# Fitting a nanobody to the helices of a DUF6455 domain

A binder for this site had to cover hydrocarbon without stranding charge. The target, a DUF6455 domain-containing protein from Roseobacteraceae, presented helices on which leucine, valine and methionine lay close to lysine, arginine and acidic residues. Burying the first group is generally favorable, whereas burying the second costs hydration that a polar partner must repay.

Target sequence: MHDLDKLKRHAALFDEMAQLQDVDLEQAMLDGHLSIPDLDDAVLRCANCKEPRACAVWQAQQSVPVIQPPAYCQNQELFTELKEG

Starting nanobody: QVQLQESGGGLVQPGGSLRLSCAASGRTFVTDVLGWFRQAPGKGREFVASIFYILGLKDYTDSVKGRFTISRDNAKNTMYLQMNNLKPEDTATYYCARYRLRAVLLGLEAEIHWGQGTQVTVSS

Folding the sequences together gives this model.
């Protein structure tokens, strides 16, 4: 069961992870490559991640665009697809 | 530099209703939070309501729950605040805001983008 605060936290983690990879989520939606259900599913997958604190620490350490998220990220496949366009 | 345009404010009697609109010009950022804040004379700016694109998350300050409803029309890139059963204490300048969810979670007010404000006055 996910409460509102957990969902907000993971939406923020997902959004920041996209930005660190230079993935423009809004543009992907405008291009027809990402739907609203896709976003919802991505956040729910992120909320099931067992490493939210490690993810937040890792994100805070990055100062340049990254190639891919850490191996534990539940959205690896989505980000790979969005980067391929 | 302002990409947000508020409208719908005005003078209304207690118990009345107003609908505020916030049109966002330019790109729509689905990962952004759109929200309403208000500032009464002599007070700080306070949160009223927000809507987040993902999962349809909505949030309201306690004093407006059940009276105010936030909504979004994605086709028009416009957010709305329906204000019902207005009270004199709702009198304030209402500001549309756009921000990243992390800015709210981390208290980073400098990352909030504000509209110009629209006056709501509730007076008998």

Numbering runs sequentially along each chain, without an antibody scheme. All structures and outcomes were computed, and none was confirmed by experiment.

At the start, the binder's CDR2 loop laid Y53, I54 and L55 against a hydrophobic patch that included target L7, M29, I36, L39, V43 and L44. Binder R27, D59 and R100 formed salt bridges with target D24, K8 and D15, respectively. Each design was made from, and compared with, the best one so far, called the baseline.

## The CDR1 and CDR3 flanks

The first substitution, F29Y in CDR1, greatly improved predicted binding. The phenylalanine had only grazed target E26, while the tyrosine packed against it. A hydroxyl may make the ring a better neighbor for an acidic residue, although no hydrogen bond appeared. Elsewhere, binder A103 gained packing on target A12 and L13, and the salt bridge from binder D59 was lost. This design became the baseline.

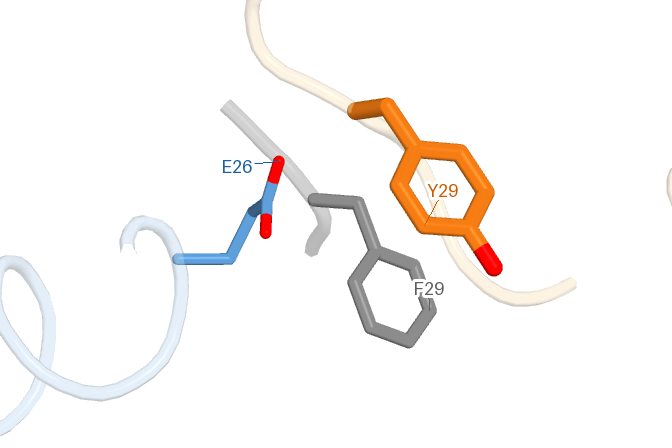
F29Y beside target E26, with the old side chain in gray, the new one in orange and target residues in blue. Here and below, any dashes link polar atoms that lie close in one sampled model; the discussion ignores those that don't recur across predictions.

Predicted binding improved when L105G and L106Y were made together in CDR3. Both leucines had been marginal to the interface, and G105 remained so. Y106, however, hydrogen-bonded to target R9 and packed on R9, P52, R53 and A56. Tyrosine suits such a surface because its ring can lie against proline and arginine while its hydroxyl stays polar. The pair was carried forward, with neither member's share isolated.

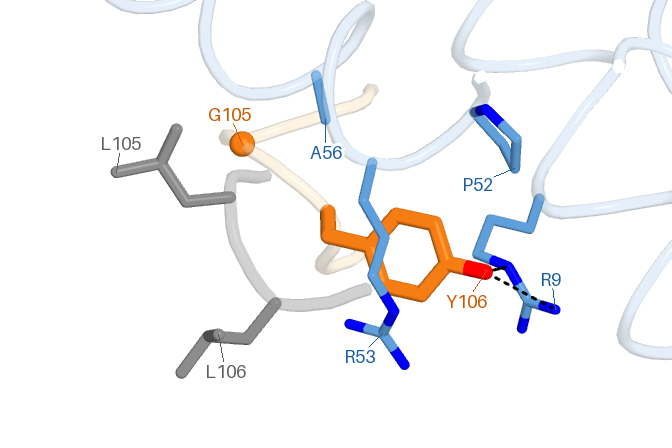
L106Y and L105G near target R9, P52, R53 and A56, with the old binder laid onto the new pose.

## The surface around target K8

L101R, in CDR3, sharply reduced predicted binding. Like the leucine, the arginine packed on target K8, and it added a salt bridge to target D5. Meanwhile binder Y106 lost its hydrogen bond to target R9 and its packing on P52 and R53. The new ion pair apparently did not compensate, and leucine was retained.

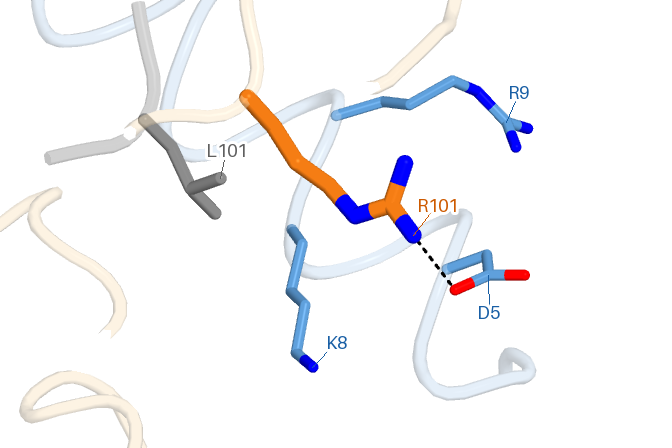
L101R with target D5, K8 and R9.

Combining D59Y, L101R and V104I also reduced predicted binding by a wide margin. Of the original residues, only L101 had a steady target contact, with K8. The model could not place this design reliably, so there were no new contacts to interpret. L101R was a reasonable suspect given its effect alone, and the baseline stood.

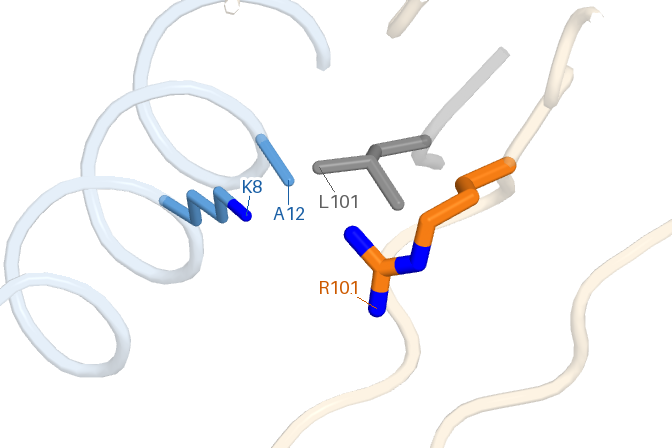
L101R near target K8 and A12, with the variant laid onto the earlier design's pose.

With F52W in CDR2, predicted binding was strongly reduced. Tryptophan covered the same target residues as phenylalanine, K8 and A11, while binder Y106 lost its hydrogen bond to target R9. The larger ring thus found no new partner, though the contacts did not fully explain so large a drop. F52 stayed.

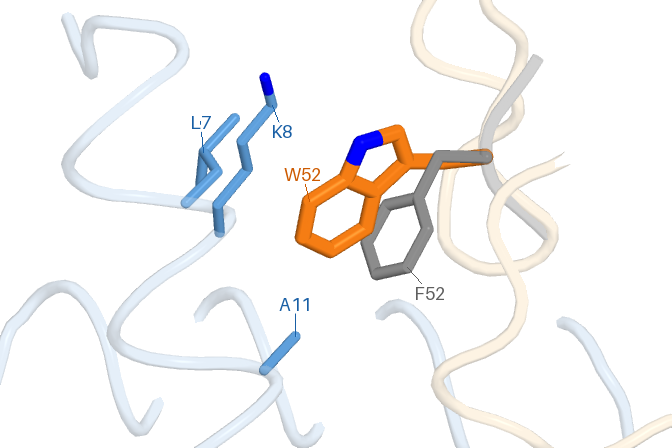
F52W against target L7, K8 and A11.

L101W produced a large reduction in predicted binding. Where leucine had packed on target K8, tryptophan only brushed K8 and A12. Some packing was gained elsewhere, but binder A103 left target A12 and the bond between binder Y106 and target R9 disappeared. The indole probably fitted this space poorly, and it was not kept.

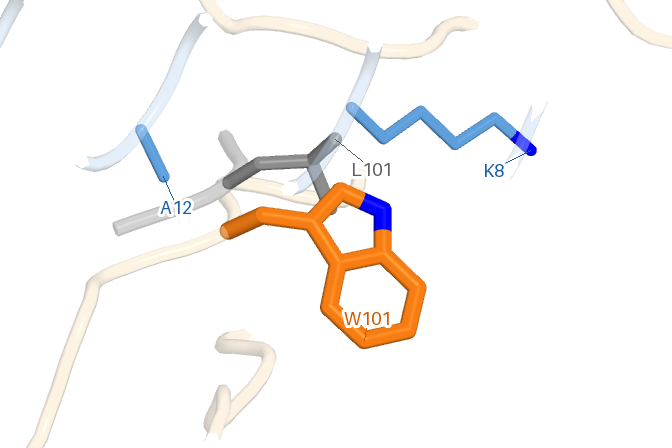
L101W beside target K8 and A12.

## The hydrophobic patch and the neighboring helix

The next design carried Y53F, Y99G and V104I, and predicted binding improved. In the baseline, binder Y53 had packed on target M29 and L39, and F53 reached I36 as well. Removing a hydroxyl makes chemical sense among such nonpolar partners. Positions 99 and 104 had no steady target contact before or after, but could have altered the shape of CDR3, where Y106 gained a backbone hydrogen bond to target R9. The credit could not be divided, and all three entered the baseline.

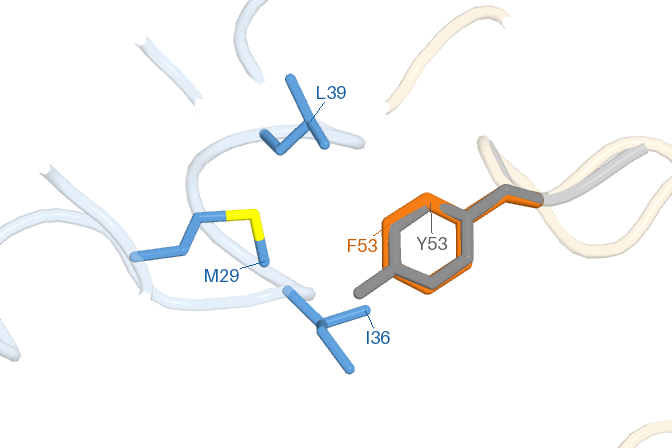
Y53F among target M29, I36 and L39.

T31S, in CDR1, greatly reduced predicted binding. Threonine had packed on target D15, whereas serine also touched A11 and A12 and hydrogen-bonded to D15 through both backbone and side chain. Its neighbors fared worse: binder Y29 lost target E26, and binder V30 lost both its packing on target L25 and its backbone bond to E26. Threonine's branched side chain may have helped position the loop, and it was retained.

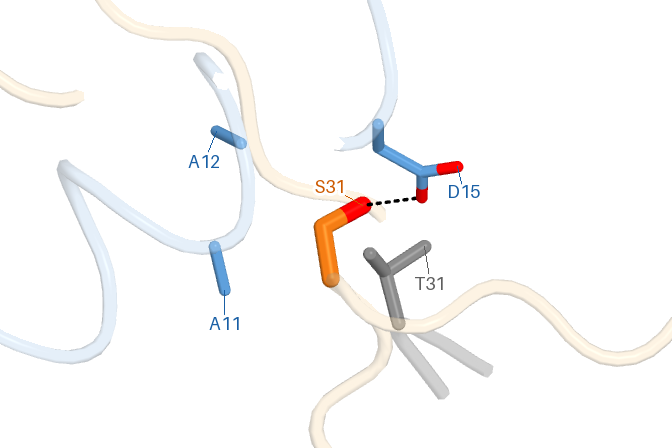
T31S with target A11, A12 and D15.

When L101R was tried on this newer baseline, predicted binding was again much reduced. Arginine preserved the packing on target K8 but formed no salt bridge. Binder Y106 lost its backbone bond to target R9, and binder V30 lost target L25. A long cation may have been awkward so near the target's lysine and arginine, and the baseline kept L101.

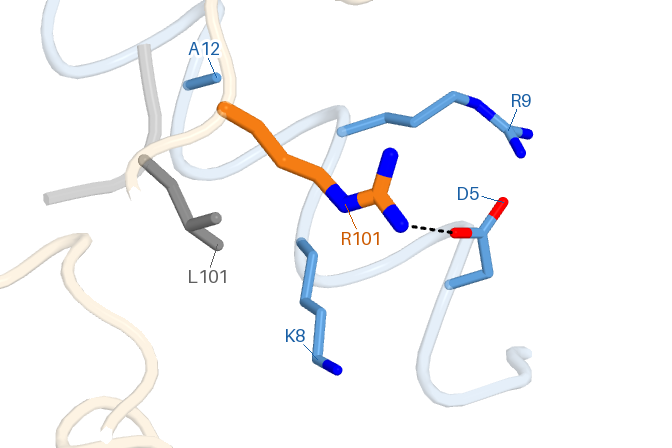
L101R near target D5, K8, R9 and A12.

Shortening a CDR2 side chain with L57A improved predicted binding. Leucine had packed on target L4 and L7, which alanine scarcely reached. In exchange, binder F52 gained target L7, while binder V30 and T31 gained target D15 and A11, respectively. The smaller residue may have let the neighboring loops settle against that helix, so a lost contact need not be a net loss. A57 was carried forward.

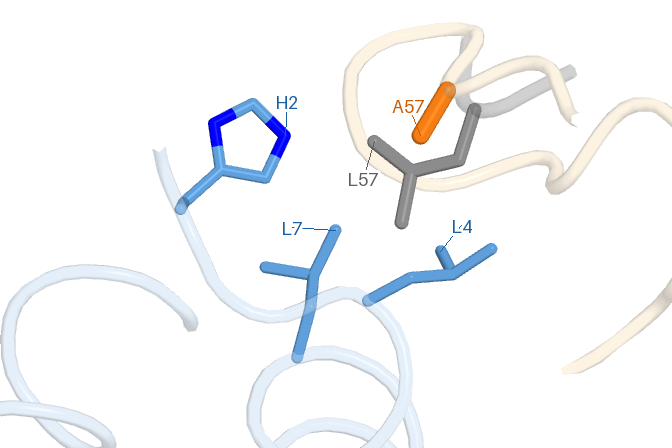
L57A beside target H2, L4 and L7.

## The CDR2 tip and the surrounding loops

Together, I54L, L55G and Y106G sharply reduced predicted binding. Binder I54 had packed on target L7, L39 and V43. Binder L55 had covered target L7, D40 and L44, with a backbone hydrogen bond to D40. The glycines removed the side chains of both L55 and Y106, and no dependable pose emerged. The loss could not be assigned to one change, and the design was dropped.

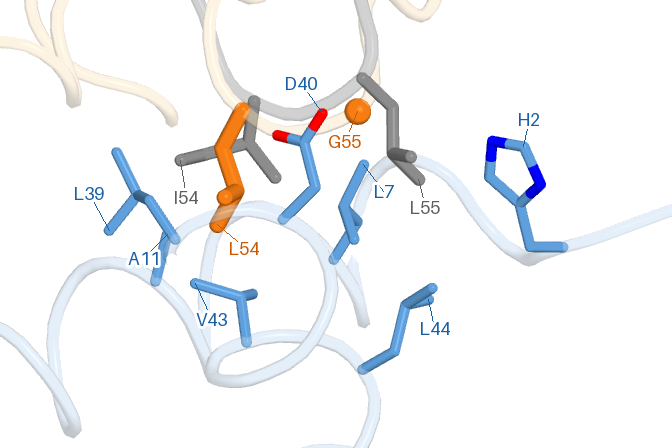
I54L and L55G near target L7, L39, D40, V43 and L44, with the variant laid onto the earlier design's pose.

L55H alone reduced predicted binding severely. The complex became too uncertain to show what replaced leucine's contacts with target L7, D40 and L44. This design isolated position 55, suggesting that a flat, polar imidazole was a poor substitute for an aliphatic group between two target leucines. L55 remained.

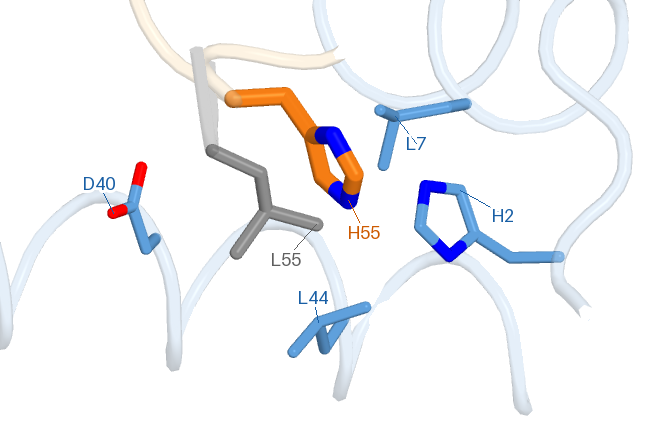
L55H near target L7, D40 and L44, with the variant laid onto the earlier design's pose.

For T31S with R102F and Y106T, predicted binding was far below the baseline. Binder S31 again hydrogen-bonded to target D15, and binder V30 again lost its backbone bond to target E26, although binder T28 now bonded there. F102, like the arginine, only skimmed target A12. T106 kept the backbone bond to target R9 but packed only on R53, giving up most of the tyrosine's coverage. With several plausible causes for the loss, none of the substitutions was kept.

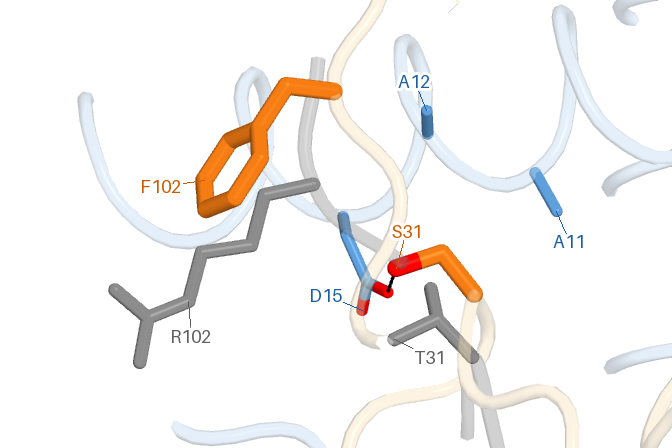
T31S and R102F with target A11, A12 and D15.

A design bearing F52H, L55Q and L108I showed a large reduction in predicted binding. Binder F52 had packed on target L7, K8 and A11, and binder L108 on target K8 and R9. No reliable arrangement was found for the new design. Making two hydrophobic CDR2 residues polar was a likely cause, though the change at 108 could not be judged separately. The baseline held.

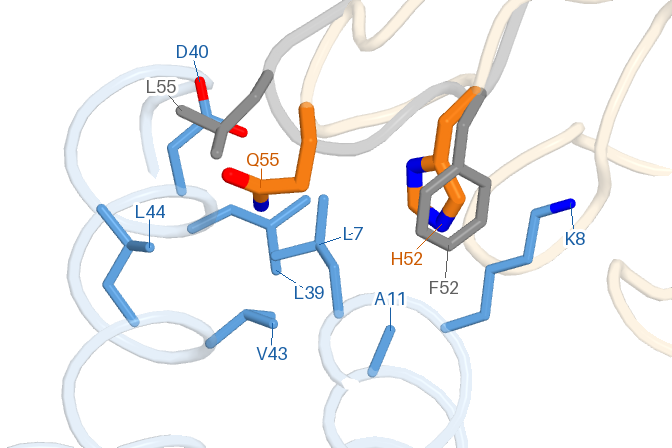
L55Q and F52H near target L7, K8, A11, D40 and L44, with the variant laid onto the earlier design's pose.

Predicted binding was also greatly reduced by V33T, L55D and Y106T, and the design was discarded. Binder V33 had made only glancing contact with target K8, whereas L55 and Y106 had packed extensively. The pose was unresolved, but in the baseline geometry an aspartate at 55 would have faced two target leucines and the like charge of D40.

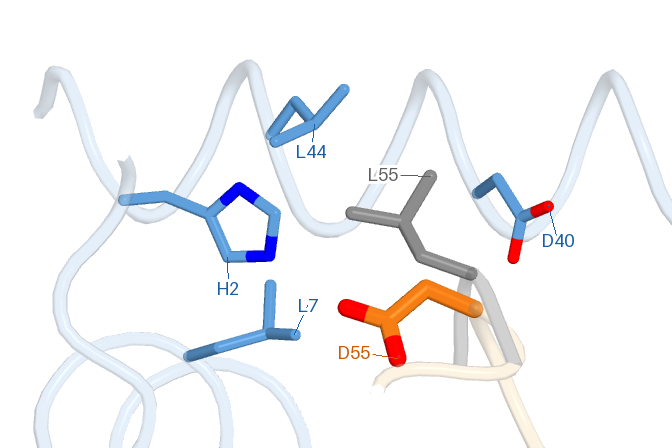
L55D near target L7, D40 and L44, with the variant laid onto the earlier design's pose.

T31Y strongly reduced predicted binding. The tyrosine kept threonine's packing on target A11 and D15 and extended to F14, L25 and L39. Binder V30, however, lost target D15, L25 and its backbone bond to E26. Both a smaller and a larger residue at 31 had therefore disturbed V30, suggesting that the fit of the loop mattered more than the reach of one side chain. T31 stayed.

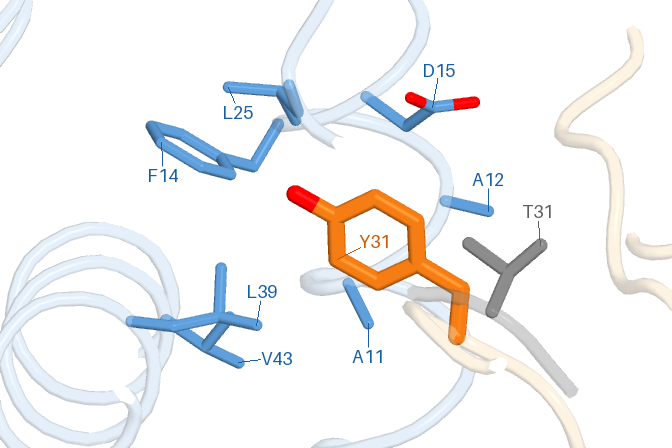
T31Y among target A11, F14, D15, L25 and L39.

With I54L, L55R and A103G, predicted binding was reduced steeply. These substitutions altered both aliphatic residues at the CDR2 tip and removed the methyl group that had packed on target A12. Arginine might in principle have paired with target D40, but the model gave no trustworthy pose to support that. The baseline was retained.

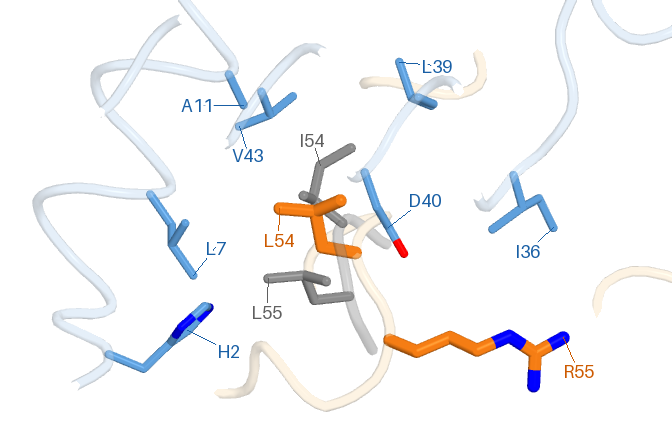
I54L and L55R near target L7, L39, D40 and V43, with the variant laid onto the earlier design's pose.

Pairing R27K with L101E greatly reduced predicted binding. Binder K27 preserved the salt bridge to target D24. Binder E101, despite a charge complementary to target K8 and R9, only grazed them and A12, losing leucine's packing. Binder A103 and Y106 also lost target A12 and A56, respectively. Neither substitution was isolated or kept, but the result was consistent with position 101 preferring a medium-sized nonpolar residue.

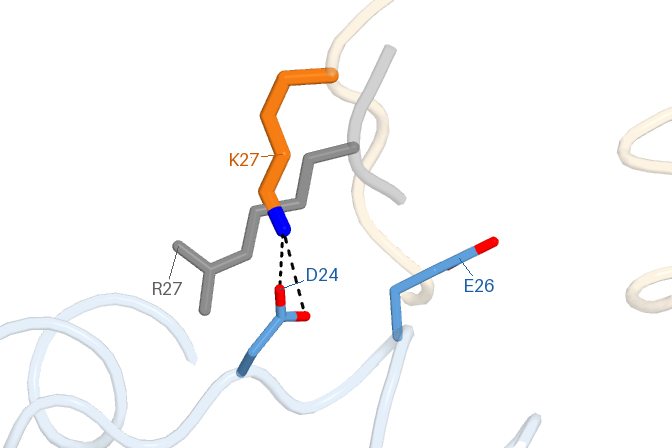
R27K with target D24 and E26, with the old binder laid onto the new pose.

## What the target asked of a binder

The best design overall was the baseline established by L57A, which also carried F29Y, Y53F, Y99G, V104I, L105G and L106Y. Its interface was modelled with confidence, and its predicted binding was greatly improved over the start.

Final nanobody: QVQLQESGGGLVQPGGSLRLSCAASGRTYVTDVLGWFRQAPGKGREFVASIFFILGAKDYTDSVKGRFTISRDNAKNTMYLQMNNLKPEDTATYYCARGRLRAIGYGLEAEIHWGQGTQVTVSS

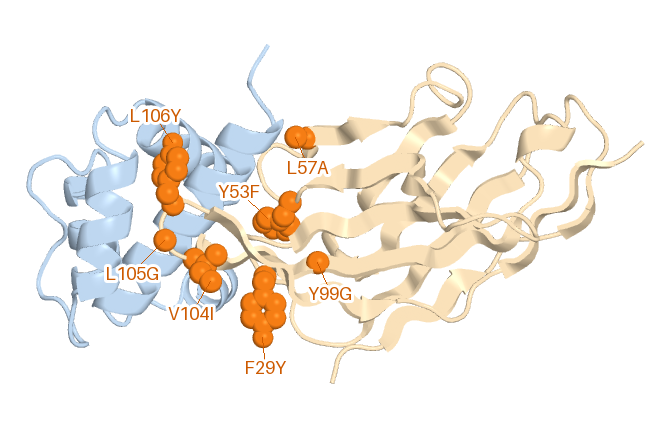
The whole final complex, with the target in pale blue, the binder in pale orange and side chains that differ from the start as orange spheres.

The predictions favored a hydrophobic CDR2, with phenylalanines at 52 and 53 and aliphatic I54 and L55 covering the target patch around L7, M29, L39 and L44, and a small residue at 57. In CDR1 they favored tyrosine at 29 against target E26, and threonine at 31 beside a V30 whose backbone bonded to E26. Binder R27 paired with target D24 at the edge. In CDR3 they favored leucine at 101 on target K8 and tyrosine at 106 across target R9, P52, R53 and A56, although the support for F53 and Y106 came from combined substitutions.

The changes to avoid, by these predictions, were polar or charged residues at 55, charge or extra bulk at 101, a larger ring at 52, and shrinking or enlarging T31. A new salt bridge, hydrogen bond or patch of packing often failed to pay when neighboring binder residues lost their hold on the target.